Designing a nanobody against acyl carrier protein

The surface this nanobody covers on the acyl carrier protein of Cyanidium caldarium is mostly helical, with a strip of hydrophobic side chains bordered by acidic ones. Every structure described here, and every gain, loss or tie in binding, is computed rather than measured.

Target sequence: MVTKEEILKKVQSIVSEQLGISKEQVLVDSHFTNDLGADSLDNVELVMAIEEEFNIVISDIDAEKISNVREAVEFIIDKINNKANA

Starting nanobody sequence: EVQLQESGGGLVQAGGSLRLSCAASGSSLTPVIMGWYRQAPGKQREVVAVISRLGRTGYVDSVKGRFTISRDNAKNTVYLQMNSLKPEDTAVYYCNVALTWSRSSREWGKGTLVTVSS

Structure prediction before any mutation:
Amino acid sequence: MVTKEEILKKVQSIVSEQLGISKEQVLVDSHFTNDLGADSLDNVELVMAIEEEFNIVISDIDAEKISNVREAVEFIIDKINNKANA
Amino acid sequence: EVQLQESGGGLVQAGGSLRLSCAASGSSLTPVIMGWYRQAPGKQREVVAVISRLGRTGYVDSVKGRFTISRDNAKNTVYLQMNSLKPEDTAVYYCNVALTWSRSSREWGKGTLVTVSS
């Protein structure tokens, strides 16, 4: 069973490593581009890392909806806990 | 130890095409990301295109619709098909691979020069 807290920690680690910033700077509502300085390819690489870490598929449409940590966590929870939506 | 072998650079006229290749050897691991970066004279190295082990791609806006990245995981080889080339595409193109999702794990090729004449 994967908890929301476990998913959040993993996403924060992914963002920290991809953007070269400390985990303490990665807040739940921080916008990847506007607050954390991600460019368009950083966002693509974040999606790539999430797909591999959680073994999920993110469509291009869904990837465009993910712009902060909270949105990423919510998407991952929905994908993991509800296989019928996959 | 990972070794990167780039090929396919050269001189081409504007509007032309080139295909770059880069083979990664010396590791049994399939890189999590492979990609192409470029550095024009007097400028910082910039990302051009990346492709994940699962096939997801990303491109810098200036090359979208003109460049196509692909990879062959069995050969640990990444390709960049460059069409409709412009003089501003002139740069040394570097192959890059990441064995893990850490930025410090990235390995770089020696680069191949692409010159696009007007």

Residues are numbered sequentially along each chain, not by an antibody scheme. Each design is made from the running best, initially the starting nanobody, and compared with it.

1. The binder's W101, in CDR3, rests against target M48, A49 and E52. Would W101->Y impair recognition of the target? It would: predicted recognition is poorer, and tryptophan stays. The variant cannot be placed reliably on the target, so its contacts are unknown. The smaller ring may cover this patch less fully.

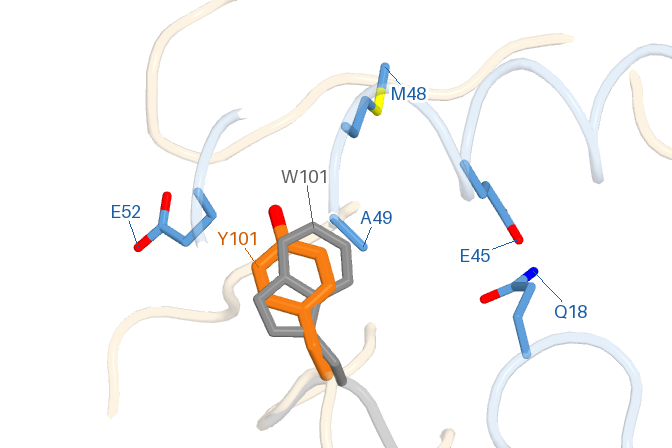
The binder's W101->Y, with the old side chain in gray, the new in orange, and target residues including M48, A49 and E52 in blue. Here and below, any dashes link polar atoms that lie close in one sampled model; a bond that most other predictions lack is treated as absent in the text.

2. In the binder's CDR2, I51 grazes target M48 and S52 packs against it. Do I51->V and S52->N bring about stronger binding than that of the running best? No, predicted binding weakens sharply, and both are dropped. No dependable model of the complex emerges. Asparagine may crowd the methionine, but this pair does not separate the two substitutions.

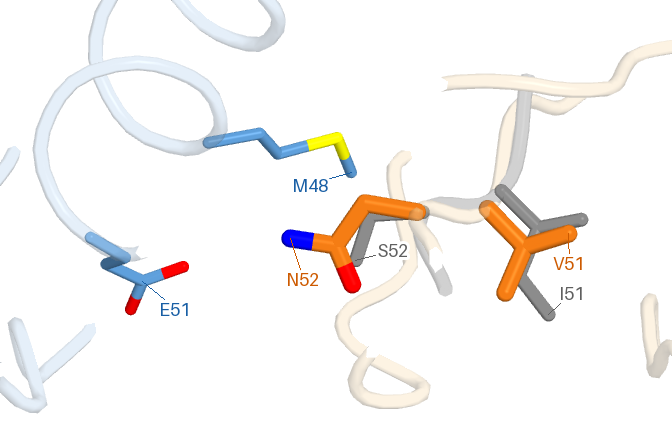
The binder's I51->V and S52->N beside target M48 and E51.

3. The binder's Y59, in CDR2, only brushes target L41. True or false: with Y59->W, the binder no longer binds as well as the running best? False; it is predicted to bind about as well, and the running best stands. The tryptophan finds no lasting contact, although binder R103 now leans on target L19. Position 59 seems too peripheral for a larger ring to help.

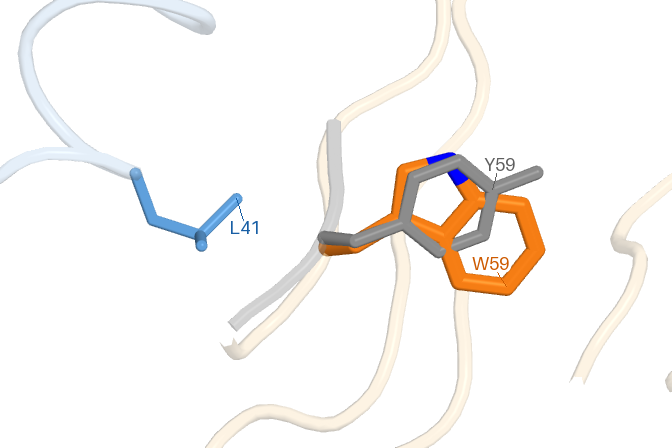
The binder's Y59->W near target L41.

4. The binder's V32, in CDR1, grazes target E52. Its R56, in CDR2, lies along target V47, M48 and E51, forms salt bridges with E51 and D60, and hydrogen-bonds to the I58 backbone. Is it true that V32->I with R56->Q would impair recognition? Yes, predicted recognition is greatly impaired, and neither is kept. The binding arrangement becomes uncertain. Neutral glutamine cannot form salt bridges, which is a plausible cause, though the CDR1 substitution may contribute.

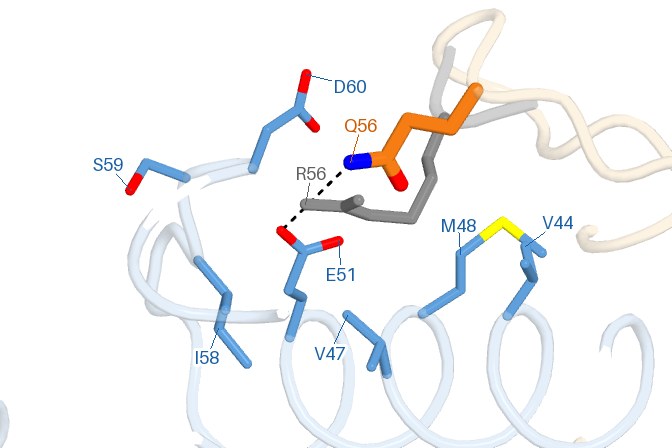
The binder's R56->Q among target residues including V47, M48, E51, I58 and D60.

5. The binder's small S52 sits against target M48. Does S52->R bring about stronger binding? No, modelled binding is much weaker, and serine stays. No trustworthy placement is found. A positive charge might seem suited to an acidic target, but this spot probably lacks room for so long a side chain.

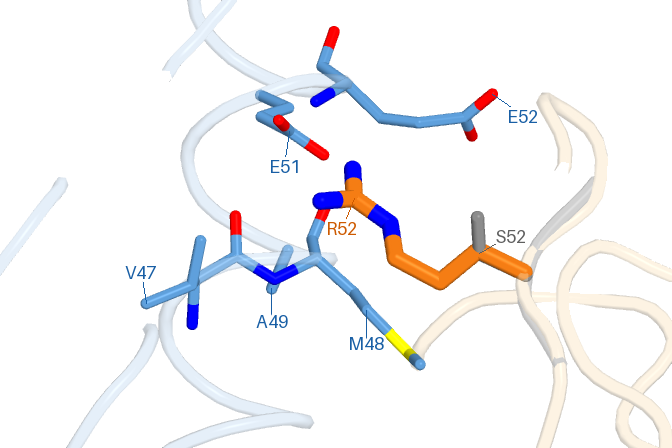
The binder's S52->R, laid onto the earlier design's pose, near target residues including M48, E51 and E52.

6. The binder's G58, in CDR2, skims target L41, V44 and M48, while its A98, in CDR3, has no stable contact. True or false: with G58->Y and A98->R, the binder binds less well? False; it is predicted to bind far better, and this becomes the running best. Y58 packs against target V44, and R98 hydrogen-bonds to target Q18 and forms a salt bridge with E45. Binder V50 trades target M48 for L41, which binder Y37 also meets, and binder W101 gains a hydrogen bond to target E52. Both added packing and charge pairing could help, and neither substitution can take the credit alone.

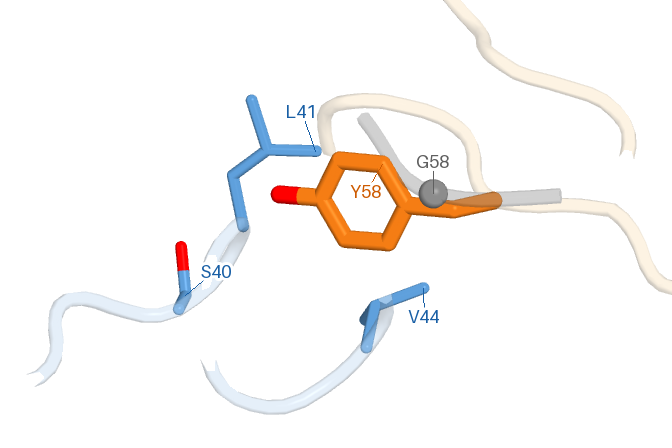
The binder's G58->Y beside target S40, L41 and V44.

7. The binder's R56 still bridges to target E51 and D60 and contacts V47, M48 and the I58 backbone. Would R56->V impair recognition? Yes, predicted recognition suffers, so arginine stays. Valine makes only glancing contact with target M48 and E51. It appears to lack both the reach and the charge that this acidic edge calls for.

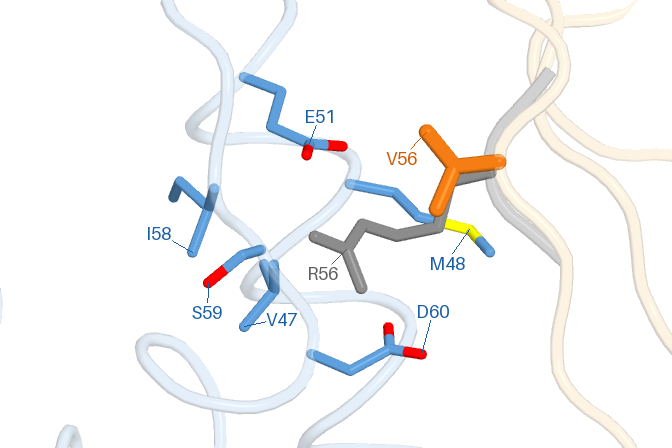
The binder's R56->V facing target residues including M48, E51, I58 and D60.

8. The binder's L54, in CDR2, lies against target E51 and E52, and its S102, in CDR3, just reaches target E17. Do L54->V and S102->P strengthen binding? No, computed binding falls steeply, and both are discarded. The complex is too uncertain to show contacts. Shorter valine may lose packing, or proline may distort CDR3 by restricting its backbone.

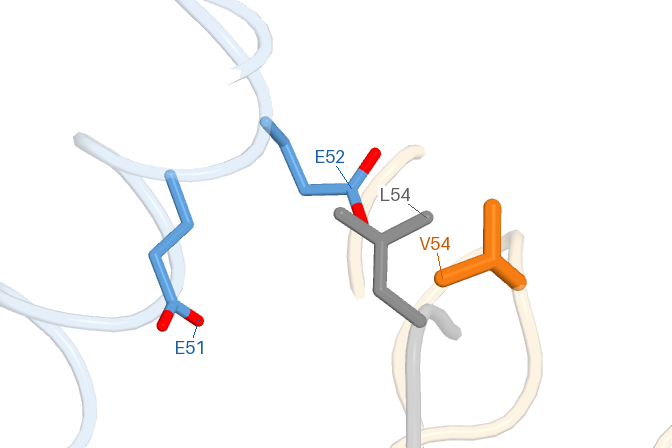
The binder's L54->V next to target E51 and E52.

9. The binder's R98 hydrogen-bonds to target Q18 and pairs with E45, while its W101 covers target M48, A49 and E52, hydrogen-bonding to the last. True or false: with R98->L and W101->Y, the binder falls behind the running best? False; predicted binding is about equal, and the pair is not adopted. Leucine hardly reaches target Q18 and E45. Tyrosine keeps the tryptophan's partners, adds packing against target Q18 and hydrogen-bonds to the M48 backbone. Binder S102 and R103 rearrange their hydrogen bonds along target E17 to L19, and R103 loses some packing. The new contacts may offset the lost salt bridge, or that bridge may matter little.

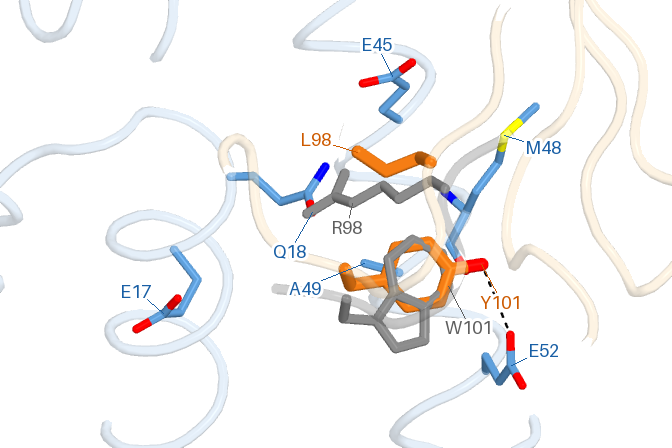
The binder's R98->L and W101->Y with target residues including Q18, E45, M48 and E52.

10. The binder's S52 remains in contact with target M48. Would S52->N alone impair recognition? It would; modelled recognition declines, and serine is retained. Asparagine still meets the methionine, but binder L54 loses its packing against target E52, and binder R56 against target V47. The larger residue probably nudges CDR2 out of place, which also fits the result with arginine here.

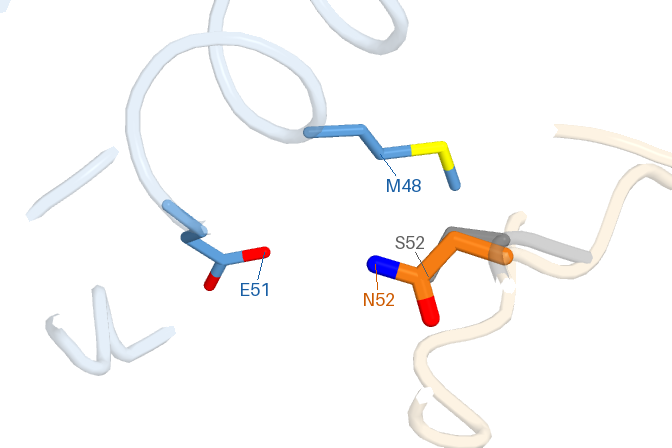
The binder's S52->N beside target M48 and E51.

11. The binder's R103, in CDR3, rests on target E17 and G20, hydrogen-bonds to the Q18 backbone, and uses its own backbone to bond to E17. Does R103->G bring about stronger binding? No; predicted binding roughly matches the running best, which stays. Glycine keeps only the backbone bond to target E17. Binder Y58 replaces Y37 against target L41, and binder R98 loses its salt bridge to target E45. The side chain at 103 seems to contribute less than its contacts suggest.

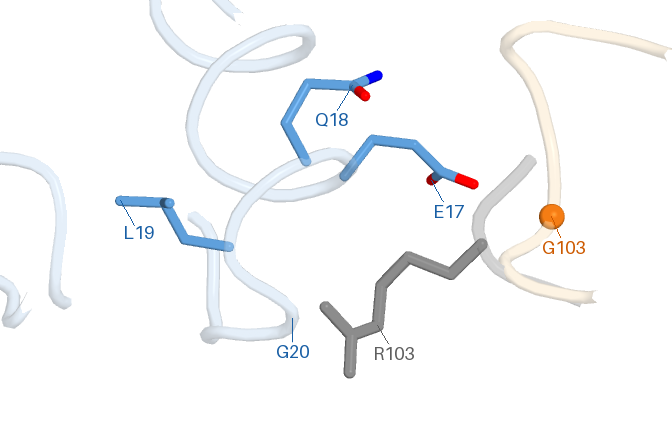
The binder's R103->G alongside target E17, Q18, L19 and G20.

12. The binder's Y58 presses against target V44. True or false: with Y58->N, the binder no longer binds as well? False; it is predicted to bind better, and this design, carrying N58 and R98, becomes the running best. Asparagine packs against the same valine, so the contacts do not explain the gain. An aromatic ring is apparently unnecessary here.

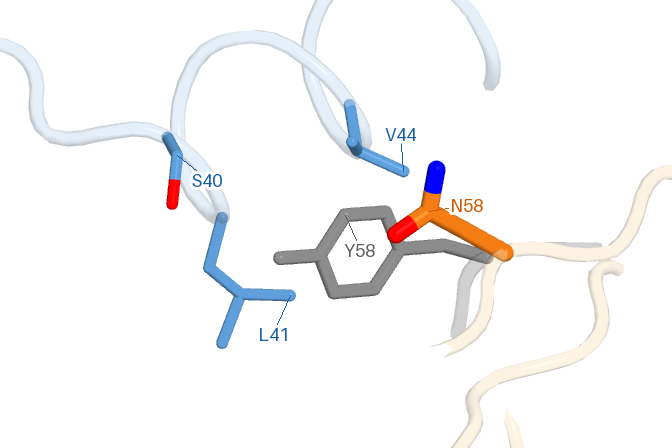
The binder's Y58->N near target S40, L41 and V44.

13. The binder's I33, in CDR1, sits against target E45 and M48, and its R53, in CDR2, forms a salt bridge with target E52. Is it true that I33->L with R53->S would impair recognition? Yes, the predicted loss is large, and neither is carried forward. The binder has no convincing position on the target. Serine gives up the charge pairing, and leucine's different branching may fit the methionine poorly; either could be responsible.

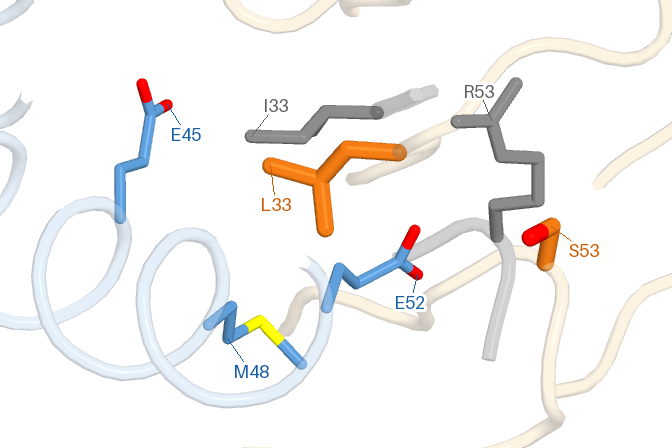
The binder's I33->L and R53->S with target E45, M48 and E52.

14. The binder's R103 now lies along target E17, Q18, L19 and G20, with hydrogen bonds to the first two. Does R103->E strengthen binding? No, expected binding weakens greatly, and arginine stays. Glutamate keeps only faint contact with target E17 and Q18. Since glycine is tolerated here, the likely trouble is the added negative charge near target E17, more than the loss of arginine.

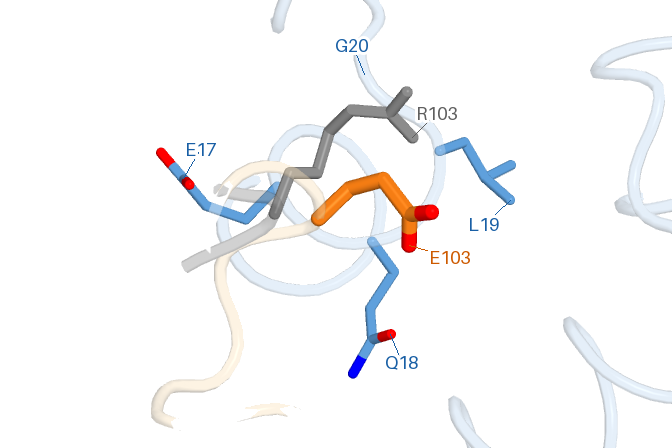
The binder's R103->E facing target E17, Q18, L19 and G20.

15. The binder's R56 spans target V47 and M48, bridges to E51 and D60, and bonds to the I58 backbone. True or false: with R56->Y, the binder binds less well? True; it is predicted to bind far less well, and the substitution is rejected. Tyrosine lies against target E51 and V57, with none of the arginine's polar bonds. Binder R103 gains a salt bridge to target D42 but loses contacts with E17 and G20. As with valine, the missing charge probably hurts, and the bulky ring may also shift the binder.

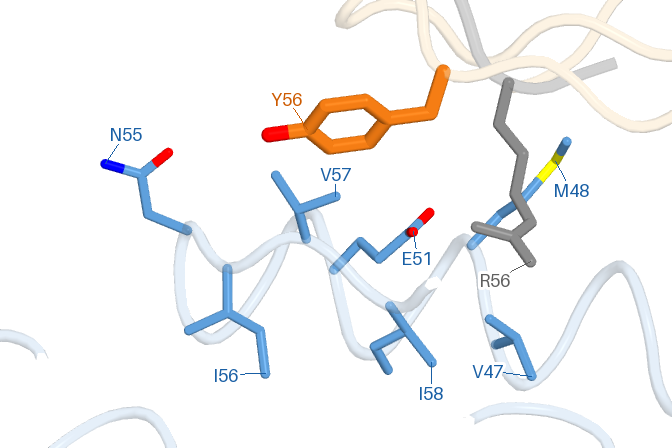
The binder's R56->Y among target residues including M48, E51, V57 and I58.

16. The binder's N58 touches target V44, and its W101 covers target M48, A49 and E52, with a hydrogen bond to E52. Would N58->Y with W101->Y impair recognition? Yes, predicted recognition is poorer, and the running best is unchanged. Y58 packs against target L41 and V44, and binder V47 replaces Y37 against target L41. Y101 keeps the packing but hydrogen-bonds to the target's M48 backbone instead of E52. Undoing the gain of design 12 could account for the loss, so the share due to position 101 is unclear.

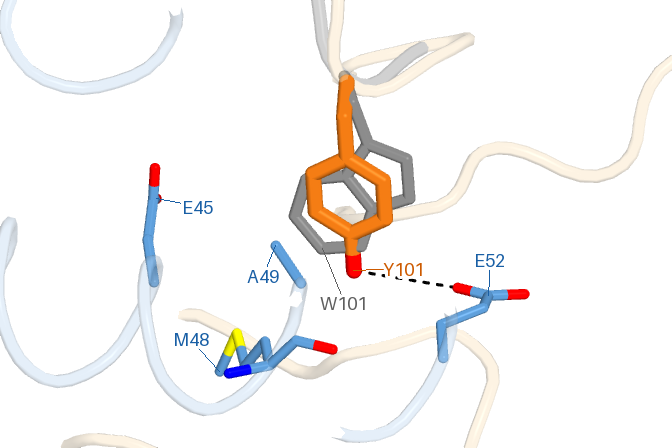
The binder's W101->Y beside target E45, M48, A49 and E52.

The best design overall is design 12, which differs from the start by G58->N and A98->R. It is predicted to bind far better than the starting nanobody, with moderate confidence in the modelled interface.

Final nanobody sequence: EVQLQESGGGLVQAGGSLRLSCAASGSSLTPVIMGWYRQAPGKQREVVAVISRLGRTNYVDSVKGRFTISRDNAKNTVYLQMNSLKPEDTAVYYCNVRLTWSRSSREWGKGTLVTVSS

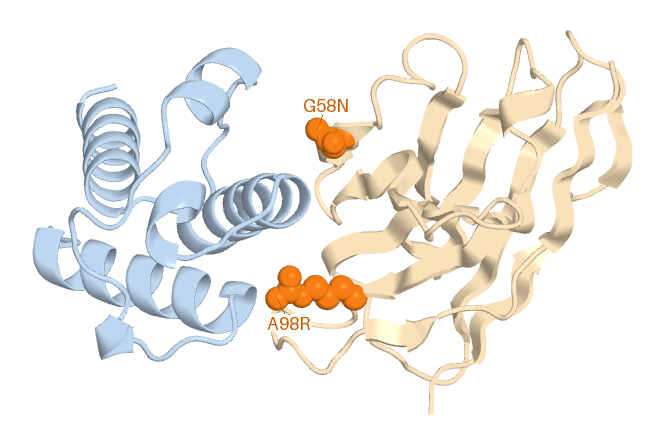
The whole final complex, with the target in pale blue, the binder in pale orange, and the side chains from G58->N and A98->R as orange spheres.

The predictions favor a binder that covers the target's hydrophobic strip and meets the surrounding acids with positive charge. In the final model, binder I33, S52, R56 and W101 surround target M48, while binder Y37 and V50 cover target L41. The clearest preferences lie in CDR2: a long, positive arginine at 56 to reach target E51 and D60, and a small serine at 52. At binder position 101, tryptophan is favored over tyrosine when swapped alone, though tyrosine is tolerated alongside L98.

The large predicted gain comes from filling out binder positions 58 and 98 together. Asparagine is preferred to tyrosine at 58, against target V44, while the salt bridge from R98 appears dispensable. Binder I33, R53 and L54 are worth keeping, though the evidence comes only from paired substitutions, and binder R106 pairs with target E45 but is untested. The predictions argue against extra bulk at binder position 52, uncharged replacements at 56, and a negative charge at 103, where either arginine or glycine serves.